The target was an aspartic peptidase DDI1-type domain-containing protein from Polyporaceae.

Target sequence: MKTRARVGRRPLIPRIEDTGLTMFMTVNGLEAIVLFDSGSTSDSISPEFAKVAGCRTFELENPTQLQLGCSGSKSTISHGAQVPIRVGDTAVDVYLDVVNLDRYDVVFGTPFLRRLGVLLDFKNSVIIIQGQRFTALTPLEEDVGASRRKHVNRGNQTPSNQTPAIRSMRTRASE

Starting minibinder sequence: SAEERIQRLAARFALRRARILYRRGEGSPGLLAELAALPSDREIAELVRERYPAFYERLVRAYSQ

This is the structural model for those sequences.
């Protein structure tokens, strides 16, 4: 017999508080939605974005497992890509593991964050890269890229009829 | 299908480009609204093919084989 220890209610978390820091960057000449994740020990790119952007990918000799920052989340890595990145005045070539990503085209983990001296300012929703400040995407701007994973009827962009009863927590600032 | 995938990608990147331009204050005032008013990826993709033919052709080359 199996018994549940406890059942509780998950508190409501405002969308601004449950959103990571993301921005658009140019990756191999195409605009990518990028997540900055200090819990990831590698930098990664989705196979679909790599193909659309025309990135050269190559097969790794020894496929490995990668933990993407969530405890218990793992992916098998069989391909890599070496790609040019442009952000503001910065241009750099980076290596990215090719990994299925749900909501992002690229995830920058500790190698990129350390190499580029990235500061993440969650209080002001700003990413600072080599002294340049970039305002992170809002939850709405992120939803353009993120809703592909679990389809909510977002093709209809009439704001008032897409938002459930909880949306006032997300859009309260627009008052 | 390859056609559906091309349409989905065309719509995704057109909407993304329109939002980037809107955020920078550089875009056509109506482009984001125009794309958002279309009810399907197919219709957005037809507009992309018309207005951004080089990009659309790249998608076709990538996924039509």
């Amino acid at each position: 017999m199996k018994t549940r220890a406890r059942v509780g209610r998950r508190p409501l978390i405002p969308r601004i508080e449950d959103t990571g820091l993301t921005m658009f960057m140019t990756v191999n000449g195409l605009e990518a939605i990028v997540l900055f994740d200090s819990g990831s020990t590698s930098d990664s790119i989705s196979p679909e974005f790599a193909k659309v952007a025309g990135c050269r990918t190559f097969e790794l000799e020894n496929p490995t497992q990668l933990q993407l920052g969530c405890s218990g989340s793992k992916s098998t890595i069989s391909h890599g890509a070496q790609v040019p990145i442009r952000v503001g005045d910065t241009a750099v070539d980076v290596y990215l593991d090719v990994v299925n990503l749900d909501r992002y085209d690229v995830v920058f983990g500790t190698p990129f964050l350390r190499r580029l001296g990235v500061l993440l300012d969650f209080k002001n929703s700003v990413i600072i890269i080599q002294g340049q400040r970039f305002t992170a995407l809002t939850p709405l701007e992120e939803d353009v890229g993120a809703s592909r994973r679990k389809h909510v009827n977002r093709g209809n962009q009439t704001p008032s009829n897409q938002t459930p009863a909880i949306r006032s927590m997300r859009t309260r600032a627009s008052e | 299908s390859a056609e559906e995938r091309i349409q989905r990608l065309a719509a995704r990147f057109a909407l993304r480009r329109a939002r980037i331009l809107y955020r920078r204050g550089e875009g056509s005032p109506g482009l984001l609204a125009e794309l958002a008013a279309l009810p399907s990826d197919r219709e957005i993709a037809e507009l992309v093919r018309e207005r951004y033919p080089a990009f659309y052709e790249r998608l076709v080359r990538a996924y039509s084989q």

Every structure and binding outcome described here was computed, and none was measured.

## Variant 1: L59D

In the starting design, the first reference, binder L59 on helix 4 rested against target V52. Mutating it to aspartate was predicted to diminish binding sharply. No reliable pose emerged, probably because a carboxylate is costly to bury against valine.

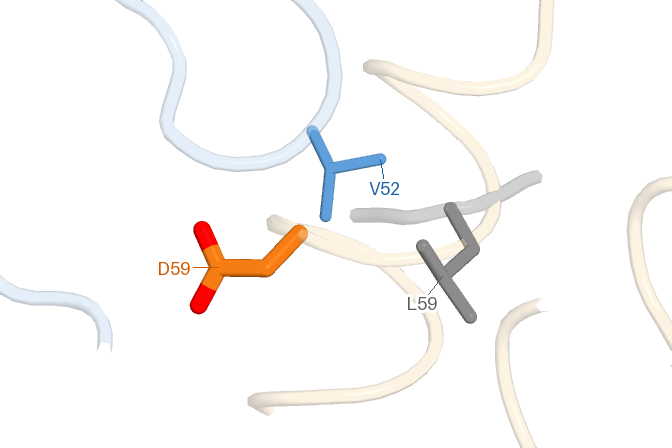
L59D overlaid on the reference pose near target V52, with the old side chain gray, the new one orange and target residues blue. Each close-up shows one of several predicted models, with close polar atoms joined by dashes; a bond that most other predictions lack is treated as absent in the text.

## Variant 2: R17K and F55I

Binder R17 on helix 1 formed a salt bridge with target E31, while F55 on helix 4 touched target V52. Predicted affinity fell steeply, and the complex could not be modelled with confidence. Lysine keeps the charge and isoleucine the hydrophobicity, so reach or shape may have mattered at either site.

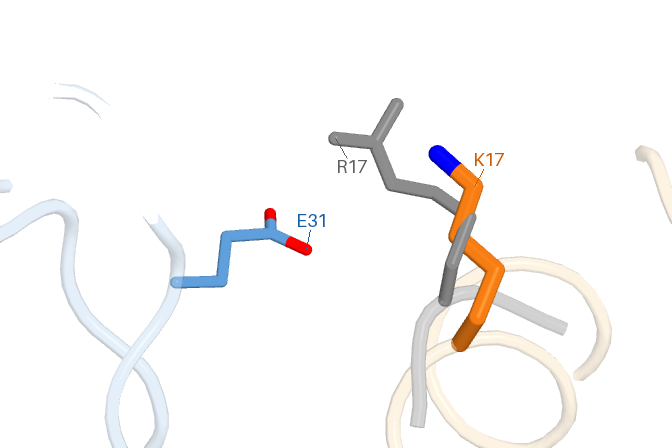
R17K beside target E31.

## Variant 3: R5E

This mutation reversed the charge of a helix 1 residue that only grazed target E48. It was predicted to be neutral and was not kept. The glutamate sat near the like charge of E48, a repulsion perhaps softened by solvent at the interface edge.

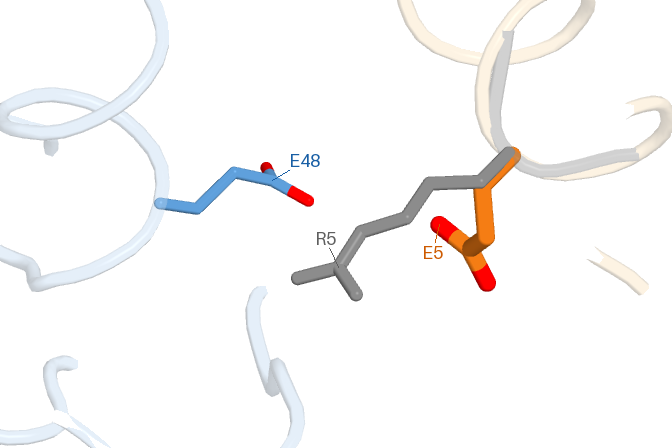
R5E near target E48, with the old binder overlaid on the new pose.

## Variant 4: L9I

Binder L9 on helix 1 lay against target E48 and V52. With isoleucine, predicted affinity hardly moved, and the reference stood. The pose shifted, but I9 met the same two residues, as might be expected of a similarly sized hydrophobe.

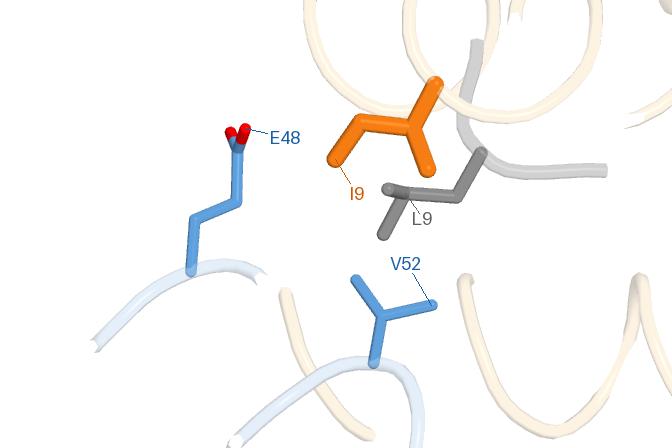
L9I with target E48 and V52.

## Variant 5: Y63D

Binder Y63 on helix 4 leaned on target K51 and V52. The calculation strongly disfavored aspartate here and gave no dependable pose. Any attraction to K51 apparently could not replace the broad surface of the ring.

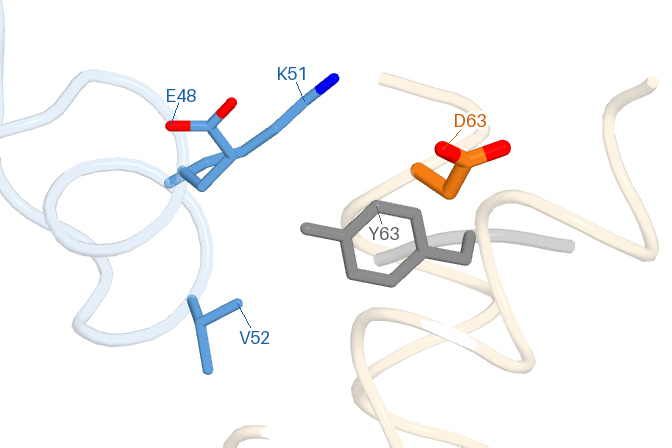
Y63D with target E48, K51 and V52.

## Variant 6: R5H

Histidine replaced binder R5, which had only brushed target E48. By the model, this variant was about as likely to bind as the reference, which was retained. H5 hydrogen-bonded to E48 in a shifted pose, but such a peripheral bond probably gains little over bonding to water.

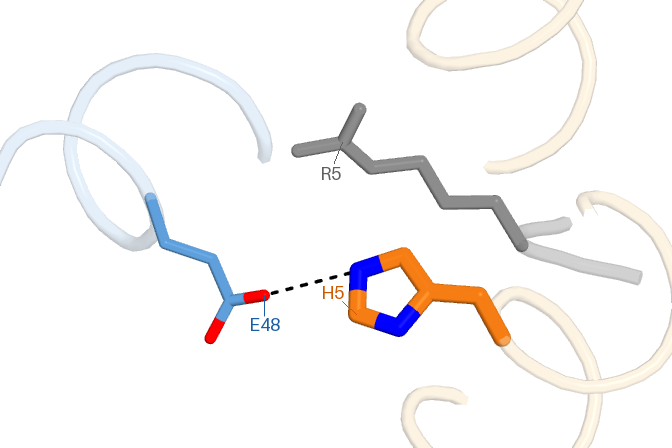
R5H beside target E48.

## Variant 7: L9Q and A36L

Binder L9 touched target E48 and V52, whereas A36 on helix 2 had no consistent partner. Together the mutations were predicted to boost binding greatly, and the variant became the reference.

Q9 stayed against V52 and hydrogen-bonded to E48, while L36 skimmed target V144 and R148. As the pose shifted, binder R12 moved its salt bridge from target E48 to D105, binder R16 reached target I33, and binder Y63 gained a hydrogen bond to E48. Glutamine plausibly suits a spot that is part acidic and part nonpolar, but neither mutation was tested alone.

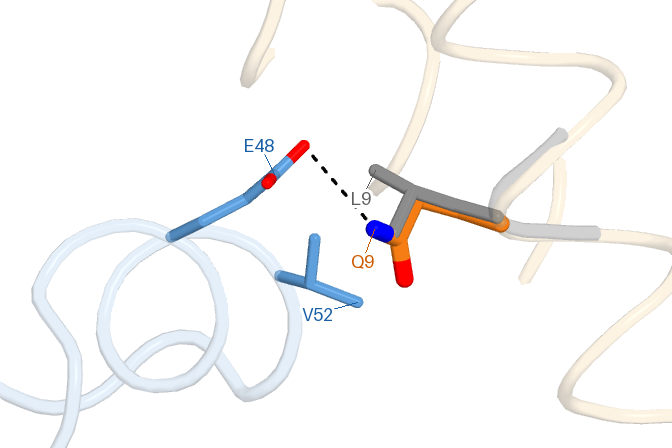
L9Q with target E48 and V52, the old binder overlaid on the new pose.

## Variant 8: Q9K and R17H

Both mutations lay on helix 1, where Q9 contacted target E48 and V52 and R17 paired with target E31. The variant was far less likely to bind, by the model, and had no trustworthy pose. Histidine, short and mostly uncharged, may have broken the salt bridge, though K9 could also have contributed.

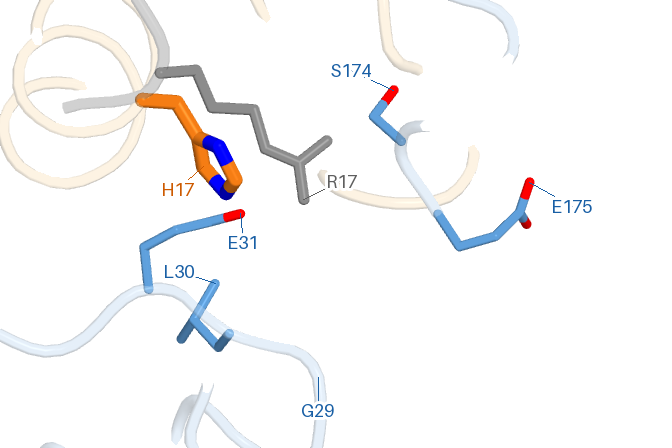
R17H overlaid on the reference pose, with target G29, L30, E31, S174 and E175.

## Variant 9: L38R and F55I

The backbone of binder loop residue L38 hydrogen-bonded to target R148, and binder F55 now touched target L30 and V52. This pair was predicted to be severely deleterious, leaving the binder's placement uncertain. A second large drop involving F55I suggested that the ring mattered, although an arginine near R148 might also have been repelled.

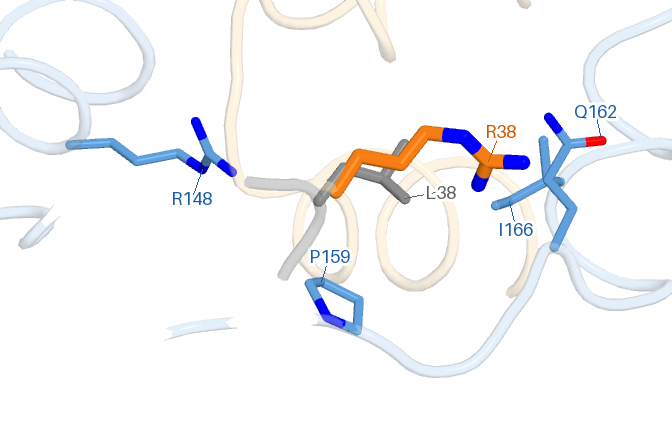
L38R overlaid on the reference pose, with target R148, P159, Q162 and I166.

## Variant 10: A14L

Binder A14 on helix 1 scarcely reached target M169. Leucine was predicted to be beneficial and was carried forward. It settled against M169, probably filling nonpolar space that alanine had left open. Binder S28 and E34 also gained contacts with target A165, as did binder L35 with target I166.

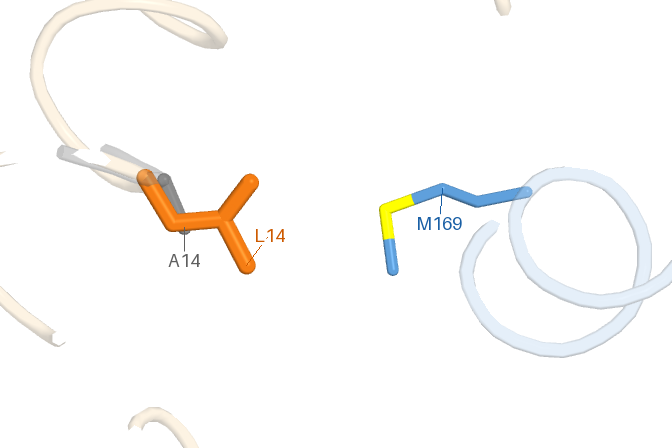
A14L beside target M169.

## Variant 11: R19L

Binder R19 on helix 1 lay along target F24 and E141 without forming a salt bridge. Predicted affinity rose with leucine, making this the new reference. L19 kept both neighbors and added target V144, suggesting that the site called for hydrocarbon more than charge. Elsewhere, binder R12 engaged target A146, and binder Q9 lost its hydrogen bond to target E48.

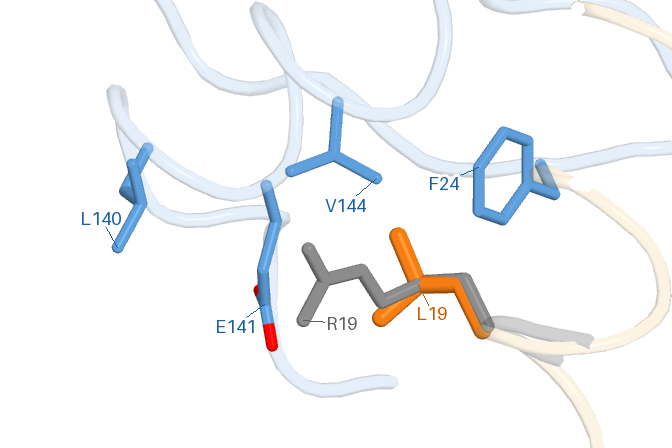
R19L among target F24, L140, E141 and V144.

## Variant 12: F13L

Binder F13 on helix 1 sat against target L30. Changing it to leucine was predicted to diminish binding greatly. L13 still touched L30, while binder R12 and L15 rearranged or lost contacts around target A146 and S147. The ring may have filled the space better, but the contacts did not clearly explain so large a drop.

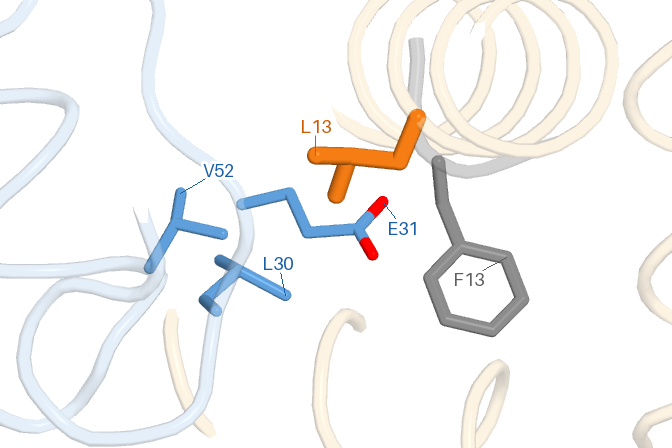
F13L with target L30, E31 and V52, the old binder overlaid on the new pose.

## Variant 13: A62K

Binder A62, near the end of helix 4, touched target K51. The calculation was indifferent to lysine, so alanine stayed. K62 preserved the contact, and the two flexible side chains could presumably hold their charges apart.

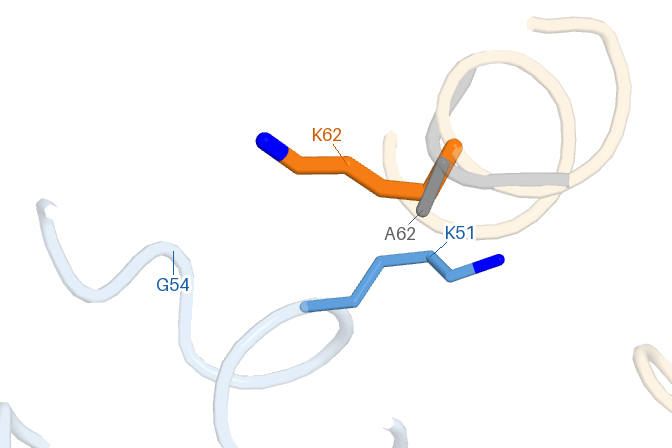
A62K with target K51 and G54.

## Variant 14: E34F

Binder E34 on helix 2 hydrogen-bonded to target T163 and the backbone of A165 and I166. Phenylalanine was predicted to be neutral and was not adopted. The pose shifted, F34 found no lasting partner, and neighboring contacts with that target helix disappeared. The contacts did not reveal why these losses cost so little.

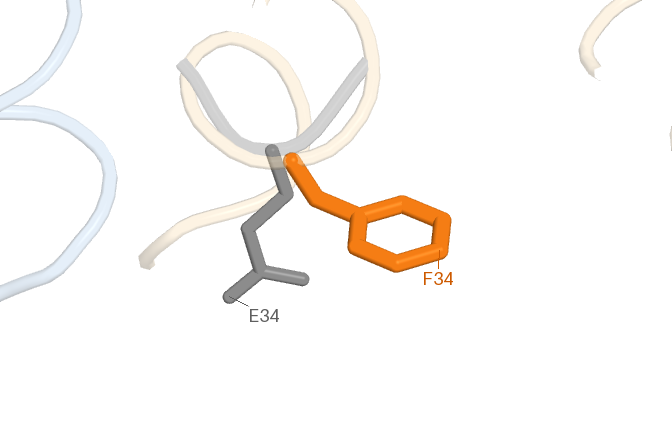
E34F with the old binder overlaid on the new pose and no target residue close enough to draw.

## Variant 15: R8F and R23G

On helix 1, R8 only grazed target A146 and S147, while R23 hydrogen-bonded to the backbone of target T135, touched L137 and formed a salt bridge with E141. Predicted affinity fell with the double mutation. In a shifted pose, F8 met target S147, but G23 held no stable contact. Losing the R23 network was a likely cause, and glycine also weakens helices, though the two mutations were not separated.

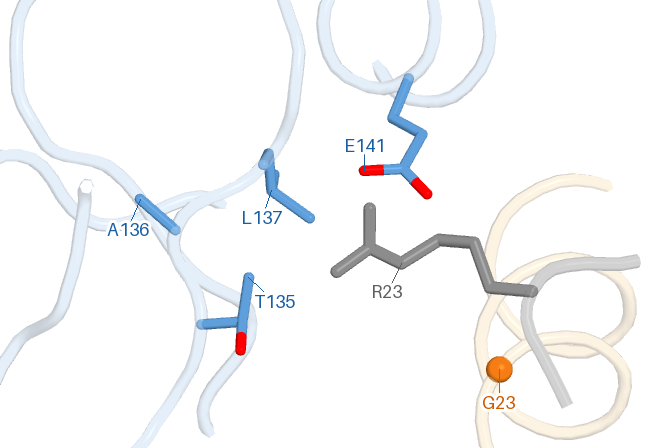
R23G with target T135, A136, L137 and E141.

## Variant 16: P29R and L38H

Of these two binder loop residues, P29 had no regular partner and L38 by now lightly touched target P159, S160 and I166. The variant was disfavored by the calculation. R29 remained unengaged, H38 just reached target R149, and binder L35 lost target I166. Altered loop geometry at either site may have been responsible.

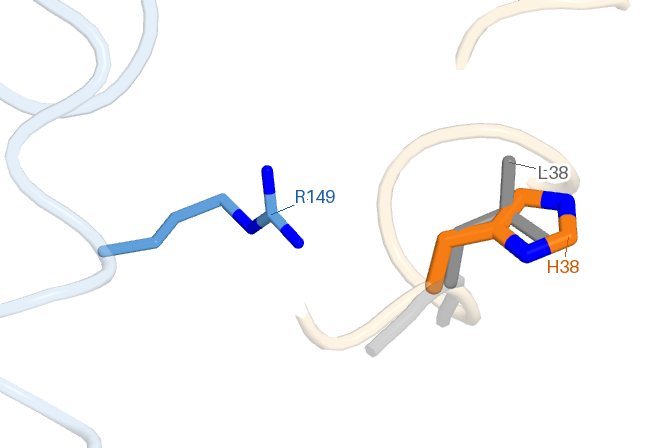
L38H near target R149, with the old binder overlaid on the new pose.

## Variant 17: L15W

Binder L15 on helix 1 nestled against target V144 and S147. Tryptophan was predicted to be deleterious. It kept only V144, and the pose moved, separating binder L14 from target M169 and loosening binder R16 against target E31. The indole was probably too bulky, despite new contacts elsewhere.

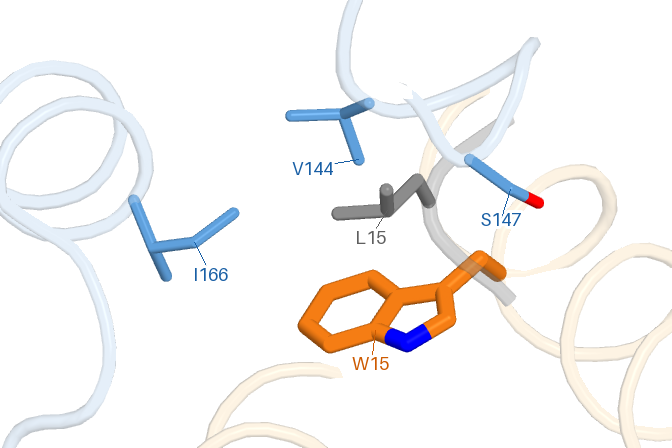
L15W with target V144, S147 and I166.

## Variant 18: R58T

Binder R58 on helix 4 hydrogen-bonded to the backbone of target V52. Predicted affinity was essentially unchanged with threonine, and the reference stood. T58 no longer engaged the target, implying that the bond had contributed little.

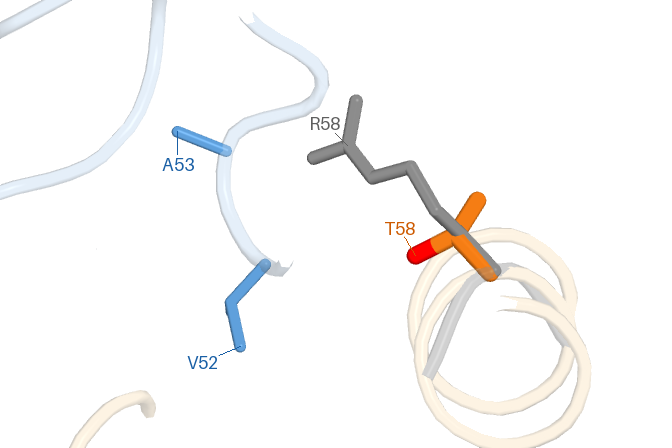
R58T near target V52 and A53.

## Variant 19: E50D

Binder E50 on helix 3 formed a salt bridge with target R170. Aspartate was neither favored nor disfavored by the calculation and was not kept. The bridge survived, presumably because arginine could adjust to the shorter acid.

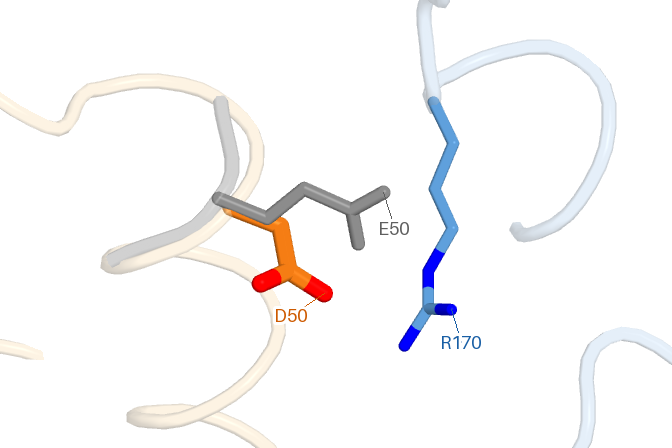
E50D beside target R170.

## The final design and the target's preferences

The best design was variant 11, carrying L9Q, A14L, R19L and A36L. By the model it was far more likely to bind than the start, and its interface was predicted with confidence.

Final sequence: SAEERIQRQAARFLLRRALILYRRGEGSPGLLAELLALPSDREIAELVRERYPAFYERLVRAYSQ

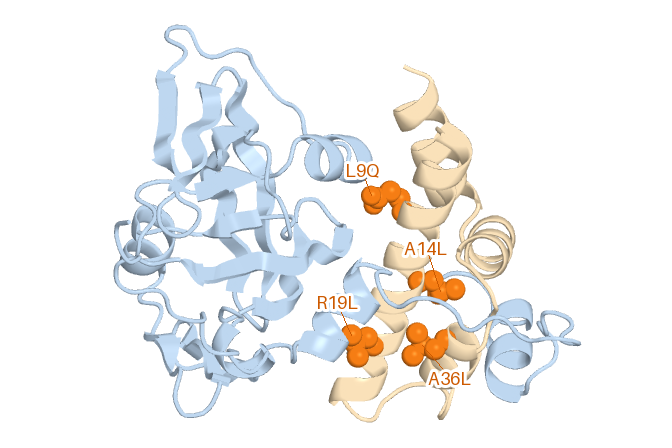
The final complex, with the target pale blue, the binder pale orange and side chains that differ from the start as orange spheres.

The predictions favored an interface built on binder helix 1. Its nonpolar positions called for fitted side chains: phenylalanine at 13 against target L30, and leucines at 14 against target M169, at 15 against V144 and at 19 against F24 and V144. Binder R16, R17 and R23 paired with target D105, E31 and E141, respectively, although R16 was never mutated and the other two changed only in double variants. Binder Q9 and L36 were favored as a pair.

On helix 4, the predictions favored large hydrophobic side chains, with F55 against target L30 and L59 and Y63 around target V52. Binder positions 5, 34, 50, 58 and 62 tolerated the mutations tried, without predicted gain.

The changes most clearly disfavored were aspartate at binder 59 or 63, leucine at 13 and, less severely, tryptophan at 15. Every variant that replaced binder R17, R23 or F55 also lost predicted affinity. Overall, a good nonpolar fit appeared to count for more than an extra hydrogen bond at the rim.